# Design review of a nanobody against a putative snRNP Sm-like protein

The starting design was a 121-residue nanobody (VHH) that sat mainly on the strands of its target, a putative snRNP Sm-like protein, using CDR3, CDR2 and part of its framework.

Target sequence: MDQARPLDALNRGRDKRVIIDLKNSKQFIGTLKAFDIHINTVLEDAEERVDGEAKRKLGTVFIRGDTIVSISLEK

Starting design: QVQLQESGGGLVQPGSSLRLSCAASGFTFSSYMMAWVRQAPGKGPEWVSSISDDGSLTWYATSVKGRFSISRDNPSKTLYLQMNSLRPEDSAVYYCARIKYDGDVGYFDYRGQGTQVTVSS

Predicted complex (target, then binder):
């Protein structure tokens, strides 16, 4: 059994700014407010980015876990 | 036309419970995820909780998890929020909101006029 589980890593990011990369190459930056065991996620103050540059601000967004490639802390 | 009407707010003491209701009409309620969002005076909107279209999945903000319970009754087109152990910081206008997905990402596309919850001693 691995010592670090995916949900434990996500718990460390709760209420922090995260970067979410999607399978369709879109990227979202926002405050990680909630997630479940399927990695469905809720972001607040979310921003869509293309090539690292802000494209639009979206407020609260919901992202299906099956579309996510990666989730990382914004620094 | 989409309509969402919240009710059940009021003035209560800390530690009290309230149950909010949201009556939905003008759309196929059972096909949409729904959410509760709250807004205190002078602050931006804060997402509180969401529930999947069939009610099988729920999500909660850390600030309310363990105290609030979201539910829905699809036949009656009604969304609920059971709020227990209320605190003064829960005071806000509570809005029922519909979530619409545009591809892989969901947003609020409609919300109601809100119901006021005030928790004070």
């Amino acid at each position: 059994m691995d010592q670090a589980r995916p949900l434990d890593a996500l718990n460390r990011g709760r209420d922090k700014r995260v970067i979410i990369d999607l399978k369709n190459s879109k990227q979202f930056i926002g405050t990680l407010k909630a997630f479940d065991i399927h990695i469905n996620t809720v972001l607040e103050d979310a921003e869509e980015r293309v090539d690292g540059e802000a494209k639009r601000k979206l407020g609260t967004v919901f992202i299906r876990g099956d579309t996510i490639v990666s989730i990382s802390l914004e620094k | 036309q989409v309509q969402l009407q919240e009710s059940g707010g009021g003035l209560v003491q800390p530690g009290s419970s309230l149950r909010l209701s949201c009556a939905a009409s003008g759309f196929t309620f059972s096909s949409y995820m729904m959410a509760w969002v709250r807004q205190a005076p002078g602050k931006g909107p804060e997402w509180v909780s969401s529930i999947s279209d069939d009610g099988s999945l729920t999500w909660y903000a850390t600030s309310v998890k363990g105290r609030f319970s979201i539910s829905r009754d699809n036949p009656s087109k009604t969304l609920y929020l059971q709020m227990n152990s209320l605190r003064p910081e829960d005071s806000a206008v509570y809005y029922c909101a519909r979530i619409k997905y545009d591809g892989d990402v969901g947003y609020f596309d409609y919300r109601g006029q809100g119901t006021q919850v005030t928790v004070s001693s």

Numbering is sequential along each chain and follows no antibody scheme. Residues belong to the binder unless marked as the target's.

Binder W47, I99, Y101 and F108 gathered around target F62, and G106 made a backbone-to-backbone hydrogen bond with it. Nearby, V105 lay against target F28 and V61, and D104 hydrogen-bonded to target N24. In CDR2, W59 covered target A34, F35, D36 and N40 and hydrogen-bonded to that aspartate. Nothing here was measured: the structures were predicted, and each reported effect rests on a computed score for the interface.

Trial 1. Y101P, in CDR3, was predicted to be severely damaging. The tyrosine had rested on target F62 and R64, and the proline variant could not be placed reliably on the target. Losing the aromatic ring or constraining the loop backbone could each have been responsible.

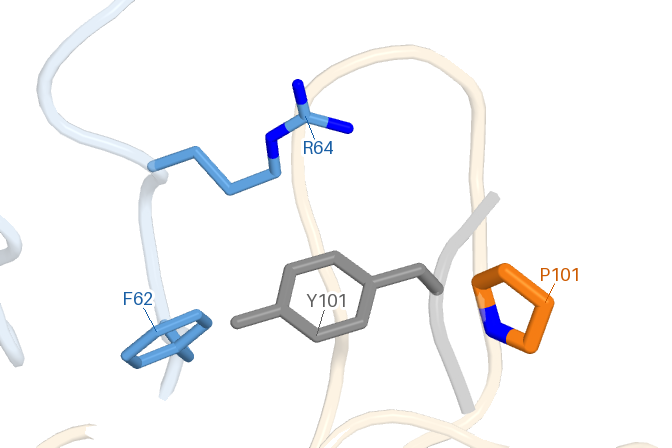
Y101P beside target F62 and R64, with the old side chain in gray, the new one in orange and target residues in blue. The close-ups each come from a single predicted structure, whose polar contacts are dashed; the discussion ignores those that don't recur across predictions.

Trial 2. F108Y, in CDR3, was predicted to boost binding and entered the working design. The ring kept its place against target T60 and F62, while V105 gained contact with target I63. The added hydroxyl had no evident partner, so the benefit may have come from a small shift in how the loop settled.

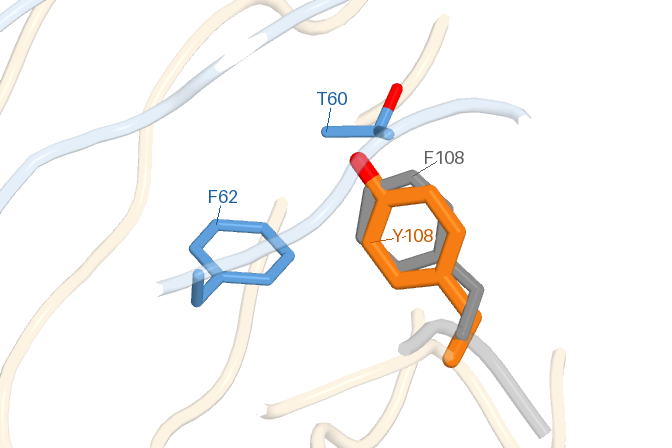
F108Y with target T60 and F62.

Trial 3. I99G, in CDR3, was far inferior by the score. Isoleucine had pressed against target F62, whereas glycine made no lasting contact. W47 and Y101 also lost that ring, although M33 reached it. The isoleucine probably supported the whole hydrophobic cluster.

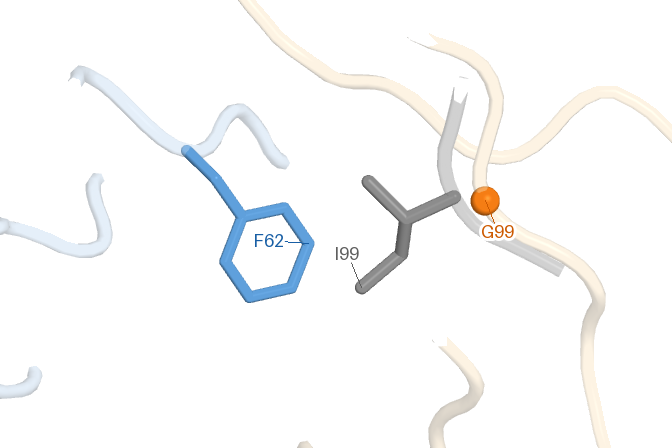
I99G beside target F62.

Trial 4. V105I, in CDR3, was predicted to be tolerated, with no clear gain, and valine stayed. Isoleucine retained target F28 and V61 but lost target I63, and Y107 came away from target L58 and V61. The patch seemed to accept the extra carbon with some rearrangement.

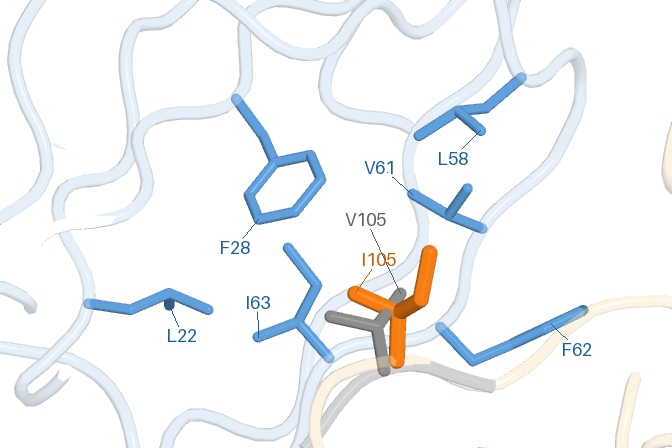
V105I among target L22, F28, L58, V61, F62 and I63.

Trial 5. I99A was predicted to diminish binding greatly. Isoleucine had reached target F62, but with alanine no dependable binding arrangement emerged. Together with the glycine result, this suggested that the position needed substantial nonpolar bulk.

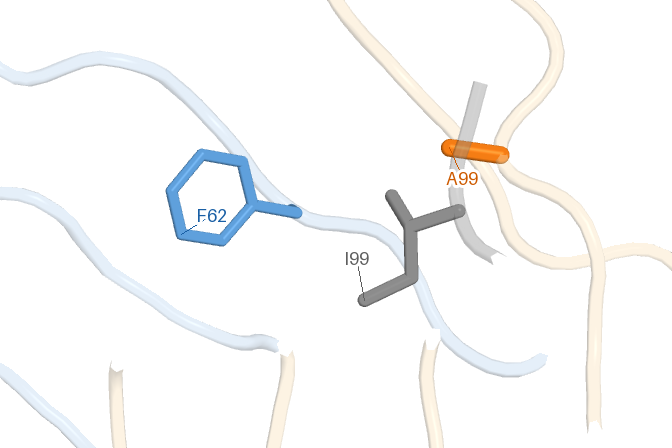
I99A next to target F62.

Trial 6. D104R with the reversion Y108F was predicted to be strongly damaging. Arginine touched target L22, N24 and T67 but lacked the aspartate's hydrogen bond to target N24. F108 held only target T60, and Y101 also left target F62, which M33 and W59 now touched. The reversion undid an earlier gain, so the arginine's share of the loss was unclear.

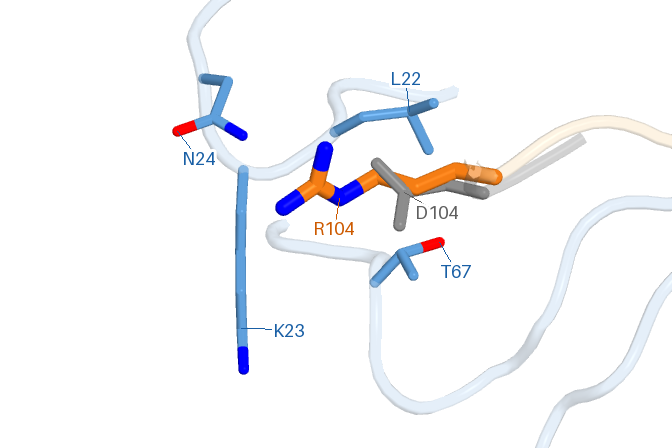
D104R with target L22, K23, N24 and T67.

Trial 7. W59H, in CDR2, was predicted to be advantageous and was carried forward alongside F108Y. Histidine gave up target F35 but kept contact with target A34 and the hydrogen bond to target D36. Elsewhere, M33 gained target F62. A smaller, more polar ring may have suited the surroundings of the aspartate while still offering it a donor.

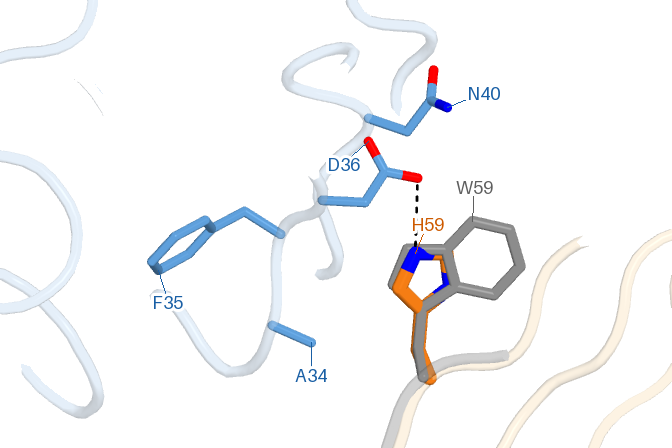
W59H against target A34, F35, D36 and N40.

Trial 8. H59N and Y108V together were far inferior by the score. Asparagine only grazed the histidine's site, without the bond to target D36, and valine did not sustain the tyrosine's contacts with target T60 and F62. Hydrogen bonds from Y60 to target R14 and from T62 to target D15 also disappeared. Both new side chains may have been too short, but their effects could not be separated.

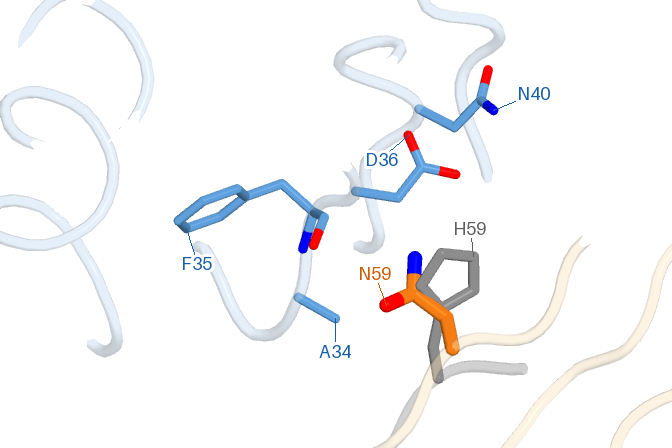
H59N near target A34, F35, D36 and N40.

Trial 9. D104N left predicted binding about the same and was not adopted. Asparagine kept the backbone hydrogen bond with target R64 and the contact with target T67. The bond to target N24 was lost, as were those from Y60 and T62 to target R14. Neither these bonds nor the negative charge appeared essential in this working design.

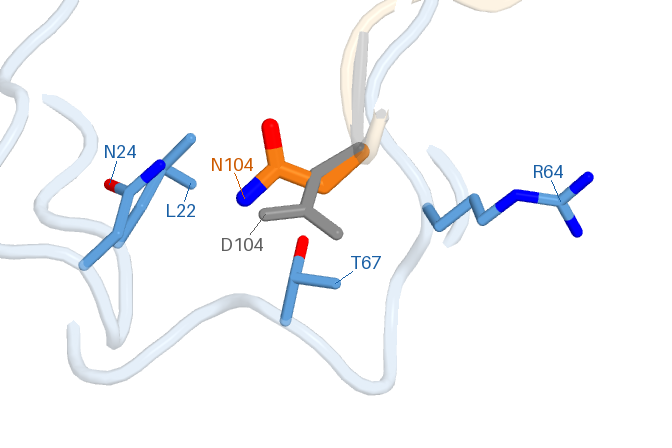
D104N with target L22, N24, R64 and T67.

Trial 10. H59Q was level with the working design by the score, so histidine remained. Glutamine still lay on target A34 and exchanged the hydrogen bond to target D36 for one to the backbone of target N40. One polar contact plausibly compensated for the other.

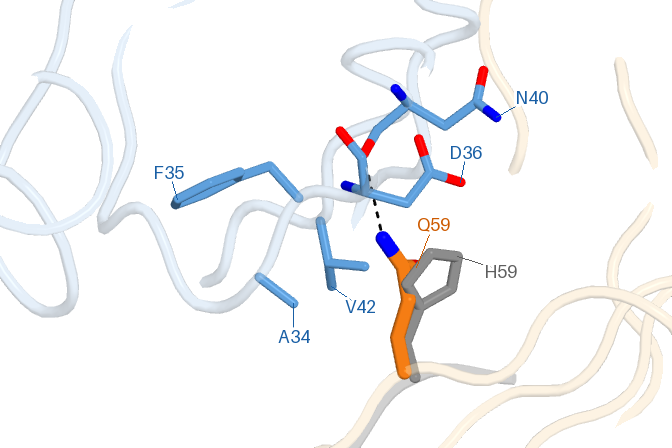
H59Q among target A34, F35, D36, N40 and V42.

Trial 11. G103W and G106V, both in CDR3, were together predicted to diminish binding sharply. The glycine backbones had hydrogen-bonded to target R64 and F62, respectively, and the variant's placement was uncertain. Glycine permits close approaches and backbone angles that larger residues resist, so either change could have disrupted the loop.

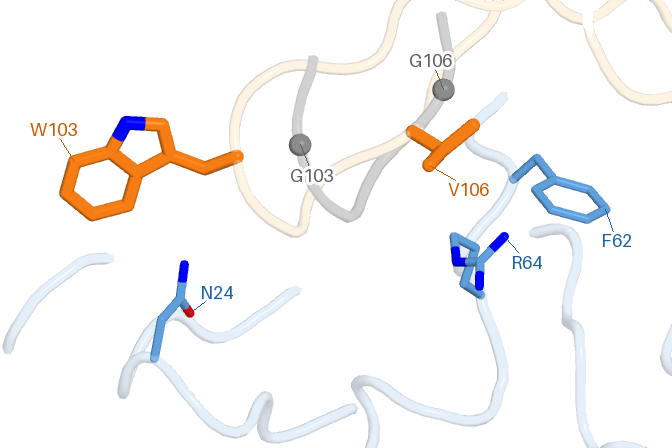
G103W and G106V with target N24, F62 and R64.

Trial 12. S50L, in CDR2, was predicted to be highly damaging. Serine had only brushed target V42 and F62, and the leucine variant yielded no trustworthy complex. There was probably too little room for a larger side chain, despite the serine's light contact.

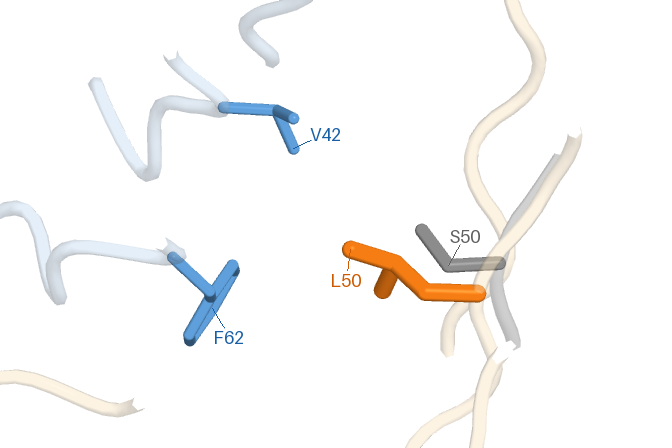
S50L beside target V42 and F62.

Trial 13. M33L in CDR1 with L57K in CDR2 was inferior by the score. Methionine had touched target F62 and leucine target H38, but neither replacement held a stable contact. Y60 and T62 also lost their hydrogen bonds to the stretch comprising target R14 and D15. Reduced nonpolar packing at either changed site could have explained the decline.

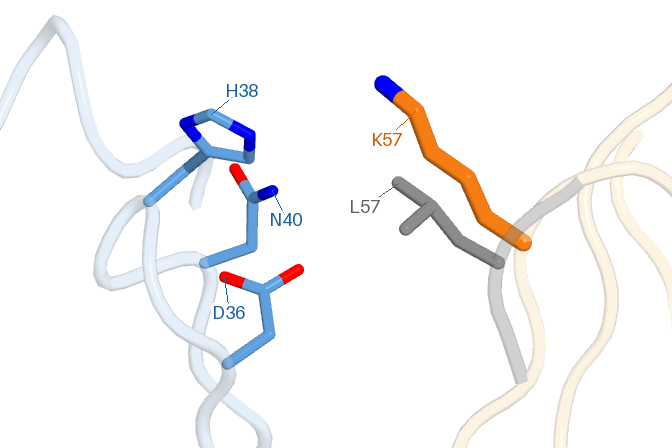
L57K near target D36, H38 and N40.

Trial 14. V105I with Y107T was predicted to boost binding, and both changes joined the working design. Isoleucine kept the valine's contacts with target F28, V61 and I63. Tyrosine had lain on target L58 and V61, whereas threonine merely skimmed target T60 and V61. D104 left target T67 and gained a salt bridge with target K26. Since V105I alone had been neutral in an earlier design, the smaller neighbour may have helped the loop settle, although Y107T was never tried by itself.

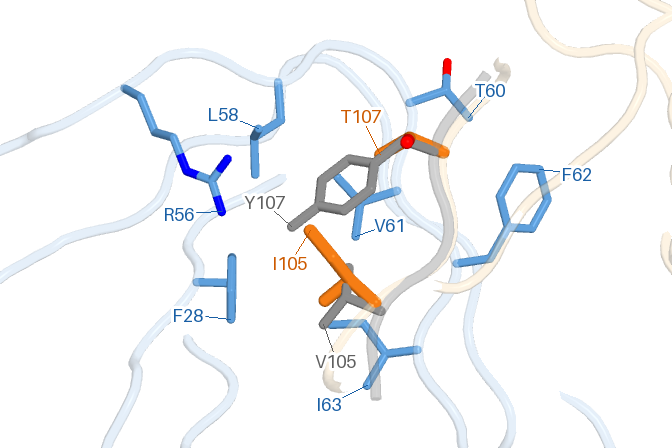
V105I and Y107T with target F28, R56, L58, T60, V61, F62 and I63.

Trial 15. M33Y combined with Y101P was far inferior by the score. Both original residues had touched target F62, with Y101 also on target R64, and the variant had no reliable fit. Proline alone had already been very damaging, so little could be concluded about tyrosine at position 33.

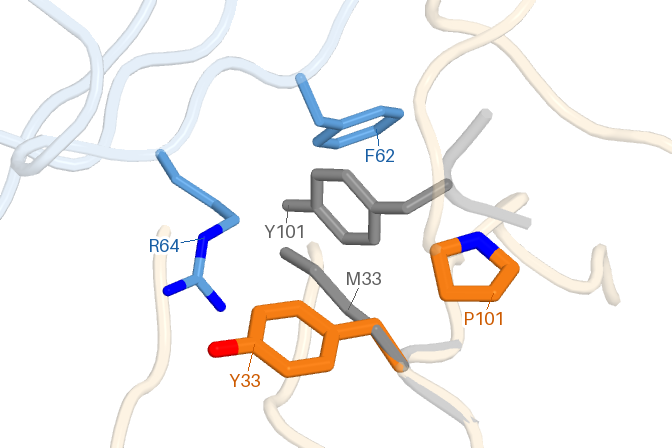
M33Y and Y101P laid onto the earlier design's pose, beside target F62 and R64.

Trial 16. Y101F was predicted to be tolerated, with essentially no effect, and was not kept. Phenylalanine lay against target F62 and R64 just as tyrosine had. This suggested that the ring supplied the useful contact and the hydroxyl was dispensable.

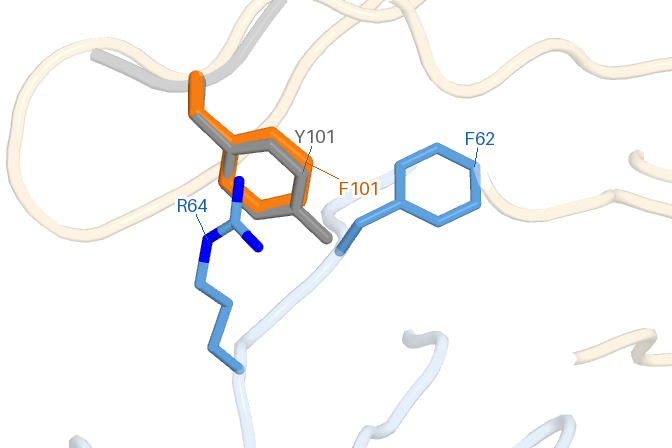
Y101F against target F62 and R64.

Trial 17. G106E was predicted to diminish binding severely. Glycine had paired with the backbone of target F62, and the glutamate variant found no convincing position on the target. A side chain here probably obstructed that pairing or distorted the loop, in keeping with the double change that included G106V.

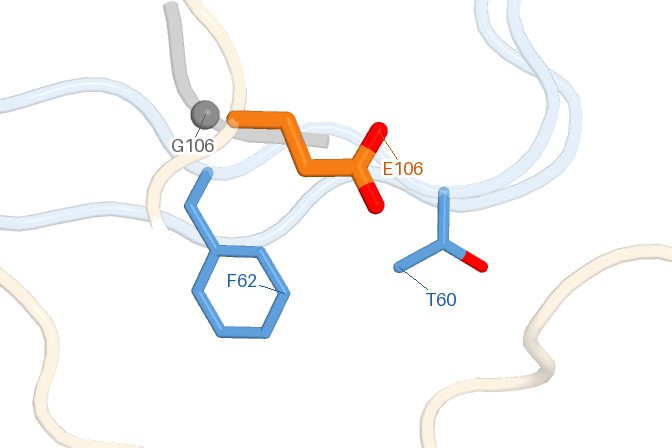
G106E beside target T60 and F62.

The best design overall came from trial 14 and carried W59H, V105I, Y107T and F108Y. It was far superior to the start by the score, and its interface was predicted with confidence.

Final design: QVQLQESGGGLVQPGSSLRLSCAASGFTFSSYMMAWVRQAPGKGPEWVSSISDDGSLTHYATSVKGRFSISRDNPSKTLYLQMNSLRPEDSAVYYCARIKYDGDIGTYDYRGQGTQVTVSS

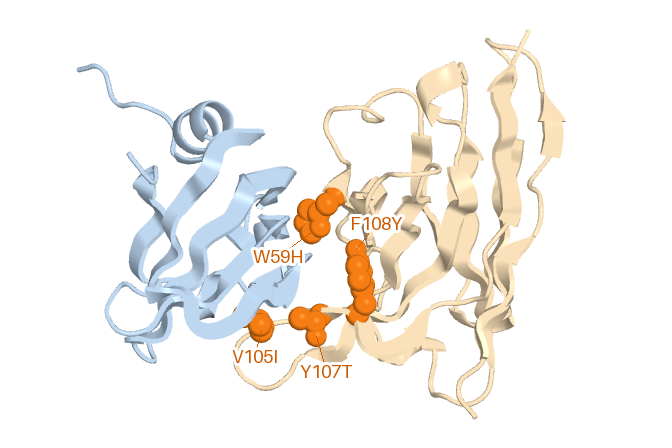
The whole final complex, with the target in pale blue, the binder in pale orange and the side chains that differ from the start as orange spheres.

The predictions favored a binder that enclosed target F62 with M33, W47, I99, Y101 and Y108 and paired with its backbone through G106. That meant a bulky aliphatic residue at binder position 99, an aromatic ring at 101, tyrosine over phenylalanine at 108, and glycine at 106. W47 made broad contact but was never varied.

Around that core, the predictions favored a branched hydrophobic residue at 105 for target F28, V61 and I63, with the best result from isoleucine alongside threonine at 107. At 59 they favored a medium-sized hydrogen bond donor, histidine or glutamine. Position 104 accepted aspartate or asparagine, although that comparison preceded the salt bridge with target K26. They disfavored shrinking I99, placing proline at 101, enlarging S50 to leucine and replacing G106. The paired changes D104R with Y108F, H59N with Y108V, and M33L with L57K were also disfavored, without showing how the cost was divided within each pair.